# Shaping an antibody against a LysR-type helix-turn-helix domain

The target is an HTH lysR-type domain-containing protein from Gammaproteobacteria, possibly just one domain of it.

Target sequence: MKLQQLRYIWEVNRHNLNVSATAQSLFTSQPGISKQIRLLEDELGVEIFARSGKHLTRVTPAGQSIIDLAGQVLRLTDNIKQVAQGA

Starting antibody Fv: VH: EVQLVESGGGLVKPGGSLRLSCAASGFTFSVSYMHWVRQAPGKGLEWVSSIRNIVNLTYYADSVKGRFTISRDNSGNSLFLQMNSLRVEDTAVYYCARTDYDTGGRTGGDREFNWGQGTLVTVSS VL: QSVLTQTPSASGTPGQRVTISCSGSRSNIGYDDVYWFQQFPGAAPQLLIYRNNKRPSGVPARFSGSKSDTSASLAISGLRSEDEAHYYCAAKDYDSFDMVFGGGTKVTVL

The two are predicted to dock like this:
Amino acid sequence: MKLQQLRYIWEVNRHNLNVSATAQSLFTSQPGISKQIRLLEDELGVEIFARSGKHLTRVTPAGQSIIDLAGQVLRLTDNIKQVAQGA
Amino acid sequence: EVQLVESGGGLVKPGGSLRLSCAASGFTFSVSYMHWVRQAPGKGLEWVSSIRNIVNLTYYADSVKGRFTISRDNSGNSLFLQMNSLRVEDTAVYYCARTDYDTGGRTGGDREFNWGQGTLVTVSS
Amino acid sequence: QSVLTQTPSASGTPGQRVTISCSGSRSNIGYDDVYWFQQFPGAAPQLLIYRNNKRPSGVPARFSGSKSDTSASLAISGLRSEDEAHYYCAAKDYDSFDMVFGGGTKVTVL
Repeated sequence: MKLQQLRYIWEVNRHNLNVSATAQSLFTSQPGISKQIRLLEDELGVEIFARSGKHLTRVTPAGQSIIDLAGQVLRLTDNIKQVAQGA
Repeated sequence: EVQLVESGGGLVKPGGSLRLSCAASGFTFSVSYMHWVRQAPGKGLEWVSSIRNIVNLTYYADSVKGRFTISRDNSGNSLFLQMNSLRVEDTAVYYCARTDYDTGGRTGGDREFNWGQGTLVTVSS
Repeated sequence: QSVLTQTPSASGTPGQRVTISCSGSRSNIGYDDVYWFQQFPGAAPQLLIYRNNKRPSGVPARFSGSKSDTSASLAISGLRSEDEAHYYCAAKDYDSFDMVFGGGTKVTVL
């Protein structure tokens, strides 16, 4: 599991499941984000997002909890950086 | 129509216990996040506790941690708050609340935050 | 002391625009979405705005929300006597893992 993958699911949710808008915001590619989300879902054994074709349609019930936890992890990584800056 | 109906409030002495219930209908209870929020007389809203939908992870405000226990019965569409070691400062109207994290997939993509009508808890000697 | 800071009151005459501010931090409003609730005397709160600026069905278009950095704002355009209520902002805080609320703003219609 990668922090980048947690950032991607967090930001996709904040962009209303618009992966292209997320990619623009993060200065990366839409296929790259989609690939990393699939790899995370495969590792976890659950879908985080439901799909219709290539489009994300909703956050799954498991996805709700996973994205919320991802937000908490990402906040802790920010706090780690802040501690280092204060040292 | 989403309905949340709280019960179990009442008058209790400091150090006593109460168990609050919230009967839910009009939505898929088992996939919703559930919350307790309280409001002391003449005061603002204060979050108390939350319980998640899948792994039943629970979160508590520091003021109630170790004294209150949130739980749910998905087959009975019910949320509970067991309140032990009650203090005068726990006096409030207790609201059951629900959130649904459904984004982007339907027309309008709504994320609801629904409230019950509240149940009064009074902790007094 | 609420975690989110709201002005305690605001007032206007019918037809005026009233704006309510809500100030937070990077761990709450700067990190996740803002809710606004309306509460009439003796009643439970009701959802007014979610996801910073979205209205649920049945909420009139004269209510609008916005967010910039760590602050949020609720505007009521075309103020009506039925808008007299308390208004609360809320967000999740990712340092404490609490839902955090503003202290509320009482809107009075003159």

Numbering is sequential along each chain. Antibody residues are marked VH or VL, and unmarked residues belong to the target. All structures and binding changes come from computer prediction, with nothing measured in the lab.

The starting design lies along the target helix that runs from Pro61 to Asn79. VH covers the Pro61 end, while VL meets the other end and the neighbouring Trp10. Between them, VH Arg52 and VL Lys92 form salt bridges with Asp68. Each mutant is compared with the parent, the best design so far.

## The loops along the target helix

Problem: What follows from VH Gly104 to Arg, VH Arg106 to Lys, VL Arg51 to Thr and VL Tyr94 to Asp?

Solution: The mutant is expected to be a much weaker binder. In the parent, VL Tyr94 rests against Trp10, Gly71, Gln72 and Arg75, and VL Arg51 hydrogen-bonds to Asn16. The shorter replacements probably reach neither patch well, but the mutant cannot be placed reliably and no single substitution can be blamed.

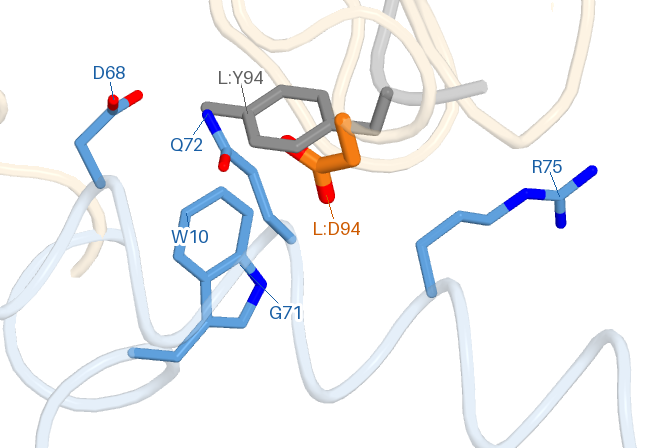
VL Tyr94 to Asp, overlaid on the parent's pose near Trp10 and Arg75, with the old side chain gray, the new one orange and target residues blue. Only one of the repeated predictions is pictured each time, with dashes for its possible hydrogen bonds; the text counts only contacts that most of the models share.

Problem: How do VH Tyr59 to Met, VL Tyr31 to Thr, VL Lys92 to Tyr and VL Tyr94 to His fare?

Solution: Together they are predicted to be highly damaging, leaving the binding mode uncertain. VL Tyr31 lies against Trp10 and Leu74 and hydrogen-bonds to the backbone of Gly71 and Arg75. Shrinking both VL tyrosines while removing the VL Lys92 salt bridge plausibly costs too much.

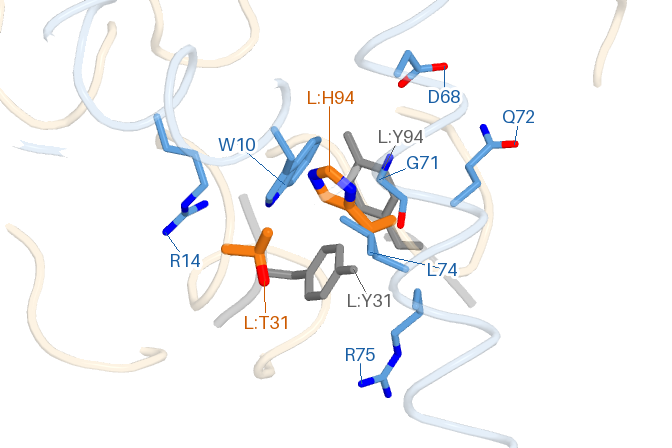
VL Tyr31 to Thr and VL Tyr94 to His, overlaid on the parent's pose around Trp10, Gly71 and Arg75.

Problem: What about VH Asn53 to Tyr with VH Asp100 to Arg?

Solution: By the model, this mutant is far less likely to bind, and its position is unresolved. VH Asn53 hydrogen-bonds to Gln64, Ser65 and the Pro61 backbone, an arrangement a bulky ring may not reproduce. The charge reversal at VH Asp100, which only grazes Gln64, could also contribute.

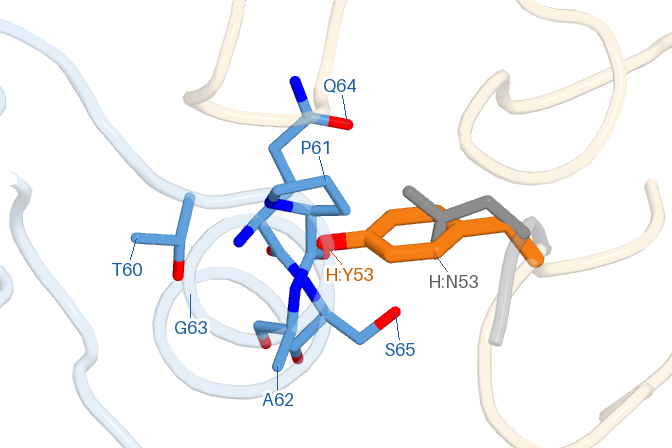
VH Asn53 to Tyr, overlaid on the parent's pose beside Pro61, Gln64 and Ser65.

Problem: What is the effect of VL Tyr31 to His and VL Lys92 to His?

Solution: The pair is predicted to be strongly deleterious, with no dependable pose. Histidine is shorter than tyrosine and mostly uncharged, so it may neither span the groove beside Trp10 nor replace the lysine's salt bridge to Asp68.

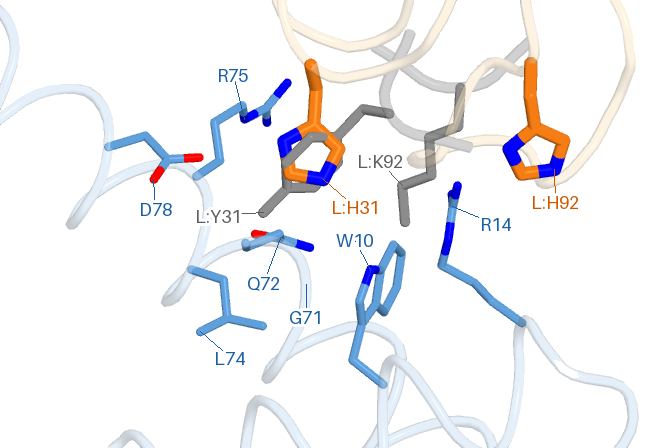
VL Tyr31 to His and VL Lys92 to His, shown with Trp10, Gly71 and Arg75.

## CDR-H3 and the Trp10 patch

Problem: What does VH Asp102 to Tyr do?

Solution: It is predicted to be neutral, and the parent stays. The aspartate only brushes Gln64, whereas the tyrosine leans on Val59 in a target strand. This added contact brings no evident gain.

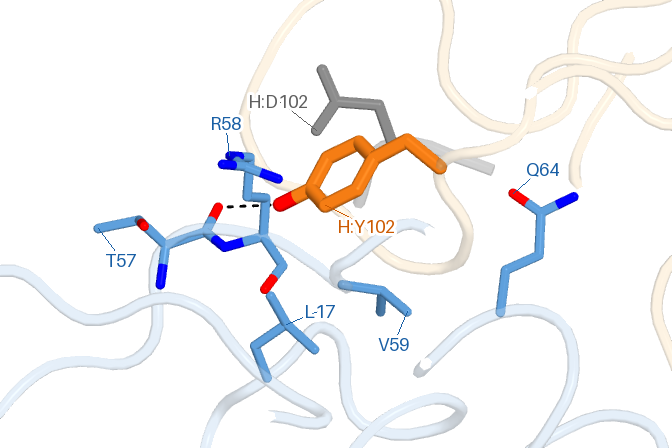
VH Asp102 to Tyr near Val59 and Gln64.

Problem: What comes of VH Leu57 to Ile, VH Thr103 to Ser, VH Gly105 to Pro and VL Tyr94 to Phe?

Solution: A much weaker binder is expected, with no convincing placement. In the parent, VH Leu57 touches Leu69 and VH Thr103 hydrogen-bonds to Asn13. Proline could distort CDR-H3, and phenylalanine lacks tyrosine's hydroxyl, but these effects cannot be separated.

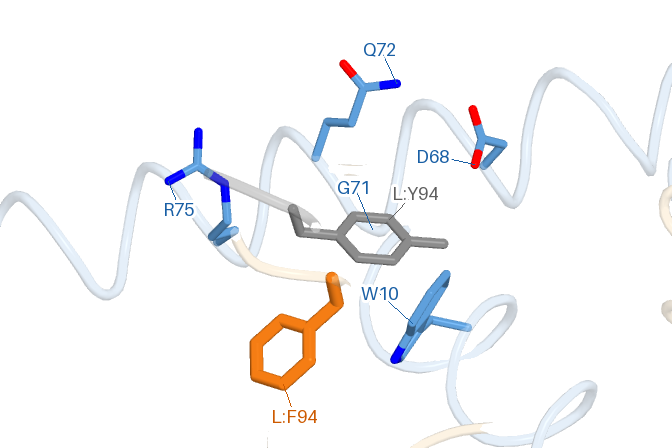
VL Tyr94 to Phe among Trp10, Asp68, Gln72 and Arg75.

Problem: How does VL Asp32 to Ile fare?

Solution: This substitution alone is predicted to be very damaging, and the pose becomes unreliable. The aspartate sits against Trp10, near Arg14. Its negative charge may suit that basic neighbour in a way a branched hydrocarbon cannot.

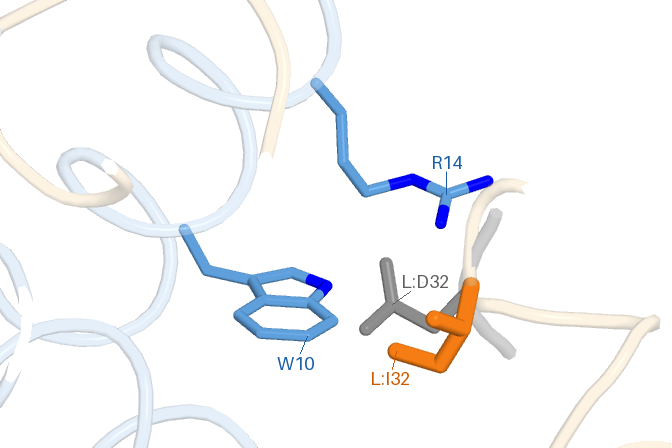
VL Asp32 to Ile, overlaid on the parent's pose by Trp10 and Arg14.

## The Pro61 edge and CDR-L3

Problem: What happens with VH Val31 to Asp?

Solution: It is predicted to be advantageous, and the mutant becomes the parent. Both side chains rest against Pro61. Elsewhere, VL Arg51 gains a hydrogen bond to the Asn13 backbone and VH Leu57 loosens from Leu69. The local contact does not explain the gain.

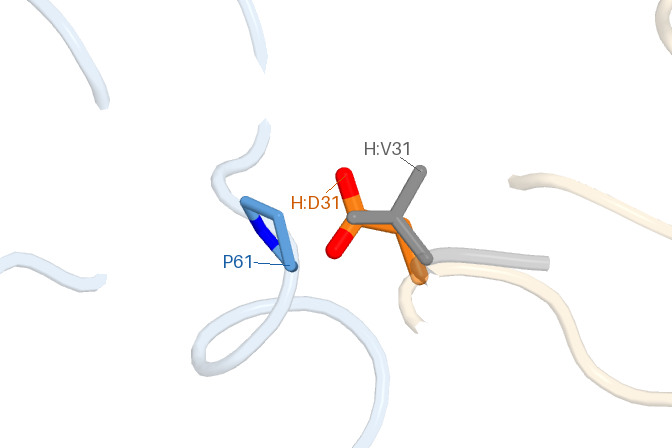
VH Val31 to Asp beside Pro61.

Problem: And VH Asp31 to Leu?

Solution: The model makes this mutant far less likely to bind and cannot settle its position. Valine and aspartate both fit against Pro61, which suggests that this edge prefers a compact side chain to a larger hydrophobic one.

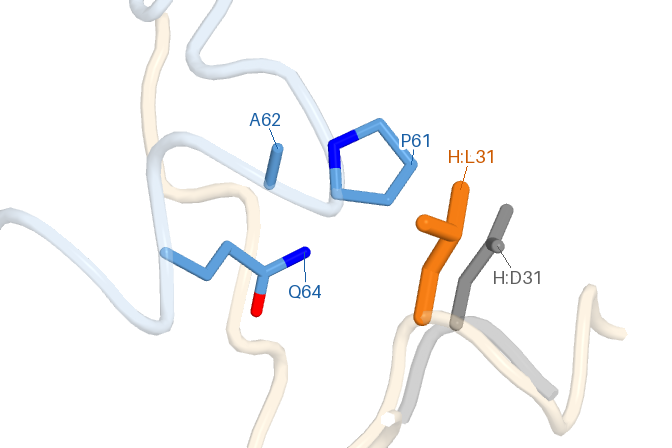
VH Asp31 to Leu, overlaid on the parent's pose near Pro61, Ala62 and Gln64.

Problem: What results from VL Tyr94 to Lys?

Solution: It is predicted to be severely deleterious, with no trustworthy pose. In this parent the tyrosine hydrogen-bonds to Asp68 as well as covering the patch between Trp10 and Arg75. Lysine might reach Asp68 but offers no flat surface, so the ring probably matters.

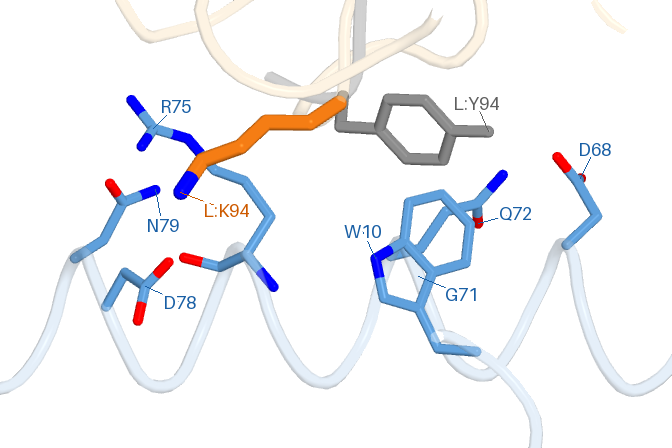
VL Tyr94 to Lys, overlaid on the parent's pose among Trp10, Asp68 and Arg75.

Problem: How do VH Tyr101 to Arg and VL Tyr94 to Ser compare with the parent?

Solution: They are expected to give a far weaker binder, whose placement is unclear. VH Tyr101 lies against Val59 and Gln64, so the mutant gives up an aromatic contact on each chain. Either loss could be responsible.

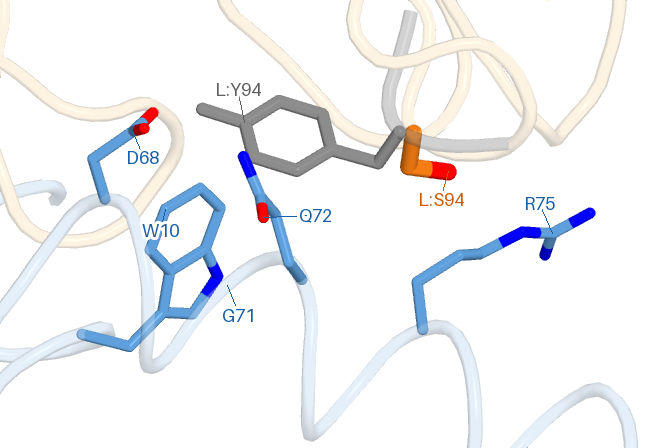
VL Tyr94 to Ser, overlaid on the parent's pose near Trp10, Gln72 and Arg75.

## CDR-H2 and CDR-H3

Problem: What do VH Arg52 to Asn and VH Leu57 to Phe bring?

Solution: The pair is predicted to be beneficial and is carried forward. VH Asn52 gives up the salt bridge to Asp68 and merely skims Ser65, while VH Phe57 settles against Leu69, which the leucine hardly reached. VH Tyr59 gains a hydrogen bond to Gln72, and VL Asp32 loses a salt bridge to Arg14. Better hydrophobic cover may outweigh the lost charge pairs, though neither substitution is tested alone.

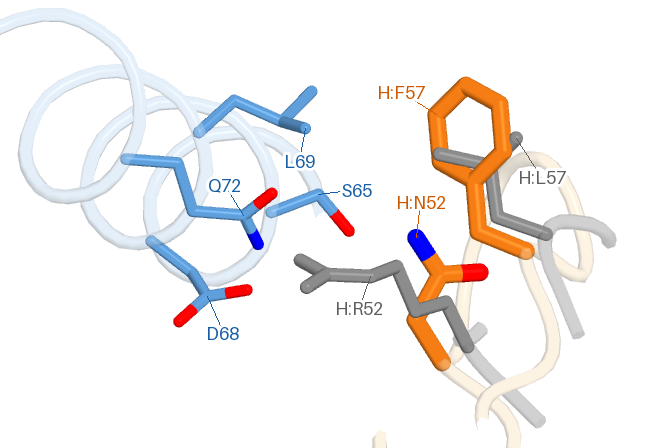
VH Arg52 to Asn and VH Leu57 to Phe along Ser65, Asp68 and Leu69.

Problem: What follows from Tyr59 to Met, Asp100 to Tyr, Tyr101 to Phe and Arg106 to Lys, all in VH?

Solution: The combination is predicted to be highly damaging. The antibody shifts, VH Met59 loses the hydrogen bond to Gln72, and VH Phe101 keeps Val59 but leaves Gln64. The other new side chains make no lasting contact. VH Tyr33 also parts from Ser65 and VL Arg51 loses its bond to Asn13, suggesting widespread disruption.

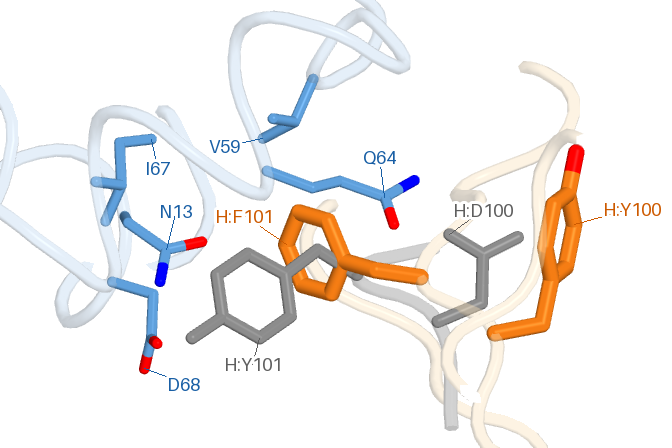
VH Tyr101 to Phe and VH Asp100 to Tyr near Val59, Gln64 and Asp68.

Problem: What about VH Ile54 to Phe, VH Val55 to Gly, VH Thr99 to Ser and VL Met99 to Trp?

Solution: This mutant is expected to be a stronger binder and becomes the parent. VH Phe54 covers Pro61, Ala62 and Ser65, as the isoleucine did, and the other new residues stay off the target. VH Asn52 gains a hydrogen bond to Ser65, and VH Thr103 now meets Arg58. The loops may be better seated, but no one substitution can take the credit.

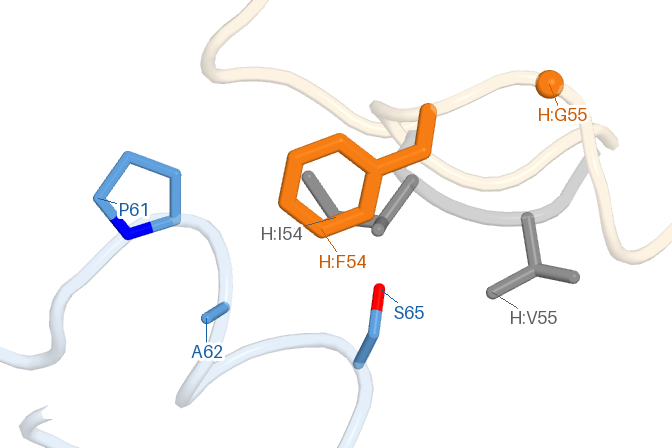
VH Ile54 to Phe and VH Val55 to Gly by Pro61, Ala62 and Ser65.

Problem: How do Asn52 to Tyr, Asn56 to Gly, Phe57 to Leu and Glu112 to His, all in VH, fare?

Solution: They are predicted to be tolerated without gain, so the parent stays. VH Tyr52 lies along the helix and hydrogen-bonds to Asp68 and Gln72, and VH Leu57 still touches Leu69. However, VH Tyr33 trades Asp68 for backbone bonds to Gln64 and Ser65, and VH Tyr101 leaves Val59. Gains and losses appear to cancel.

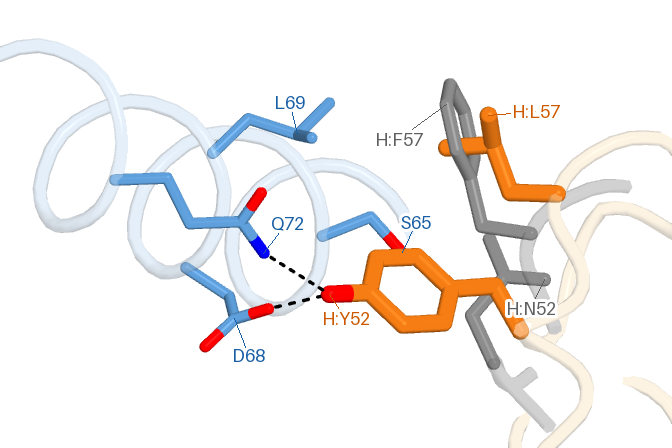
VH Asn52 to Tyr and VH Phe57 to Leu near Asp68, Leu69 and Gln72.

Problem: What does VH Glu112 to His do alone?

Solution: Binding is far less likely, by the model, and no pose is secure. The glutamate has no stable contact with the target, so contacts cannot explain this. The previous mutant tolerates the same substitution, which suggests an indirect effect that depends on the surrounding sequence.

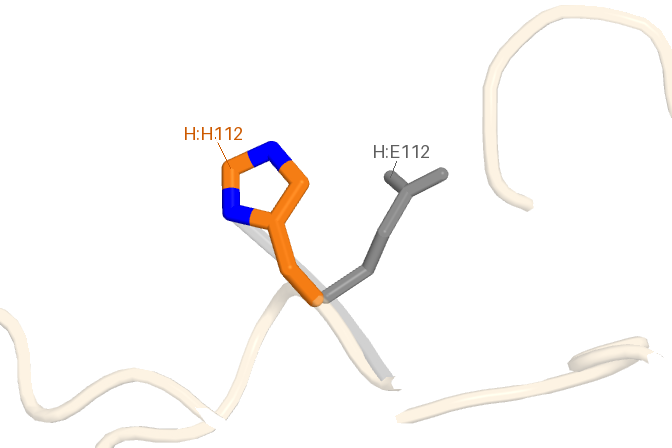
VH Glu112 to His, overlaid on the parent's pose, with no target residue close enough to draw.

Problem: What comes of VH Asp31 to Glu, VH Tyr101 to Gln, VH Thr103 to Ser and VL Asp95 to Ser?

Solution: The set is predicted to be strongly deleterious, and the mutant cannot be reliably positioned. In the parent, VH Tyr101 nestles among Asn13, Val59, Gln64 and Ile67, VH Thr103 touches Leu17 and Arg58, and VL Asp95 pairs with Arg75 and Asn79. Losing ring surface and a salt bridge together is a plausible cause.

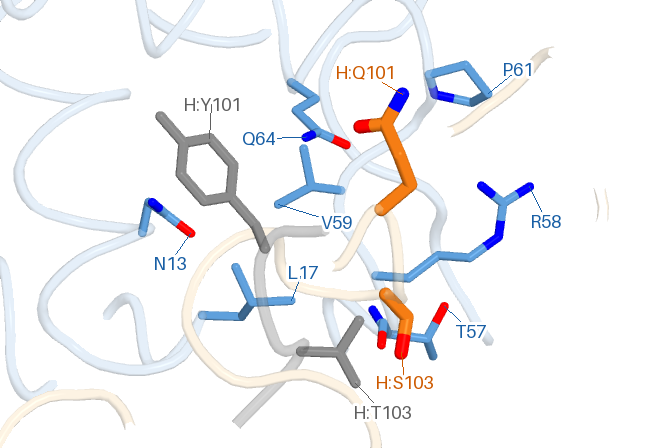
VH Thr103 to Ser and VH Tyr101 to Gln, overlaid on the parent's pose near Asn13, Leu17 and Val59.

## What the target wants

The best design carries VH Val31 to Asp, Arg52 to Asn, Ile54 to Phe, Val55 to Gly, Leu57 to Phe and Thr99 to Ser, plus VL Met99 to Trp. It is expected to be a much stronger binder than the start, with moderate confidence in its modelled interface.

Final sequence: VH: EVQLVESGGGLVKPGGSLRLSCAASGFTFSDSYMHWVRQAPGKGLEWVSSINNFGNFTYYADSVKGRFTISRDNSGNSLFLQMNSLRVEDTAVYYCARSDYDTGGRTGGDREFNWGQGTLVTVSS VL: QSVLTQTPSASGTPGQRVTISCSGSRSNIGYDDVYWFQQFPGAAPQLLIYRNNKRPSGVPARFSGSKSDTSASLAISGLRSEDEAHYYCAAKDYDSFDWVFGGGTKVTVL

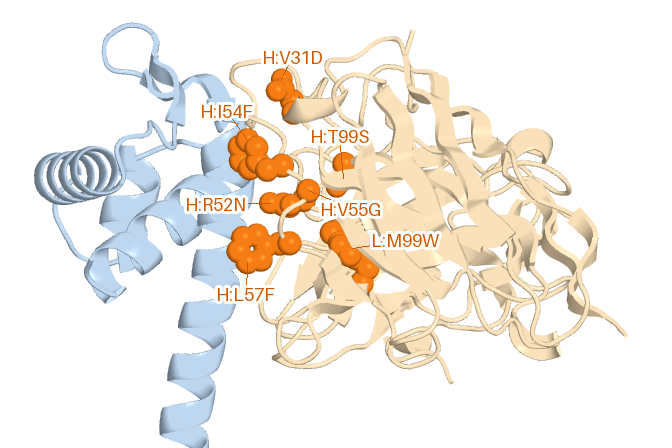
The final complex, with the target pale blue, the antibody pale orange and changed side chains as orange spheres.

Around Trp10, Gly71 and Arg75, the predictions favor tyrosines at VL 31 and 94, with aspartate at VL 32. The evidence is most direct for VL 32 and 94, where single substitutions are tested. The favored designs also keep VL Lys92 opposite Asp68, VL Asp95 opposite Arg75 and VH Tyr101 against Val59 and Gln64.

Toward Pro61, the predictions favor a compact aspartate at VH 31, hydrogen-bonding asparagine at VH 53, and hydrophobic cover from VH 54 and, over Leu69, VH 57. VH 52 is more permissive and need not be charged.

They argue against stripping the interface tyrosines, against leucine at VH 31 or isoleucine at VL 32, and against assuming that a residue away from the target, such as VH Glu112, is free to change.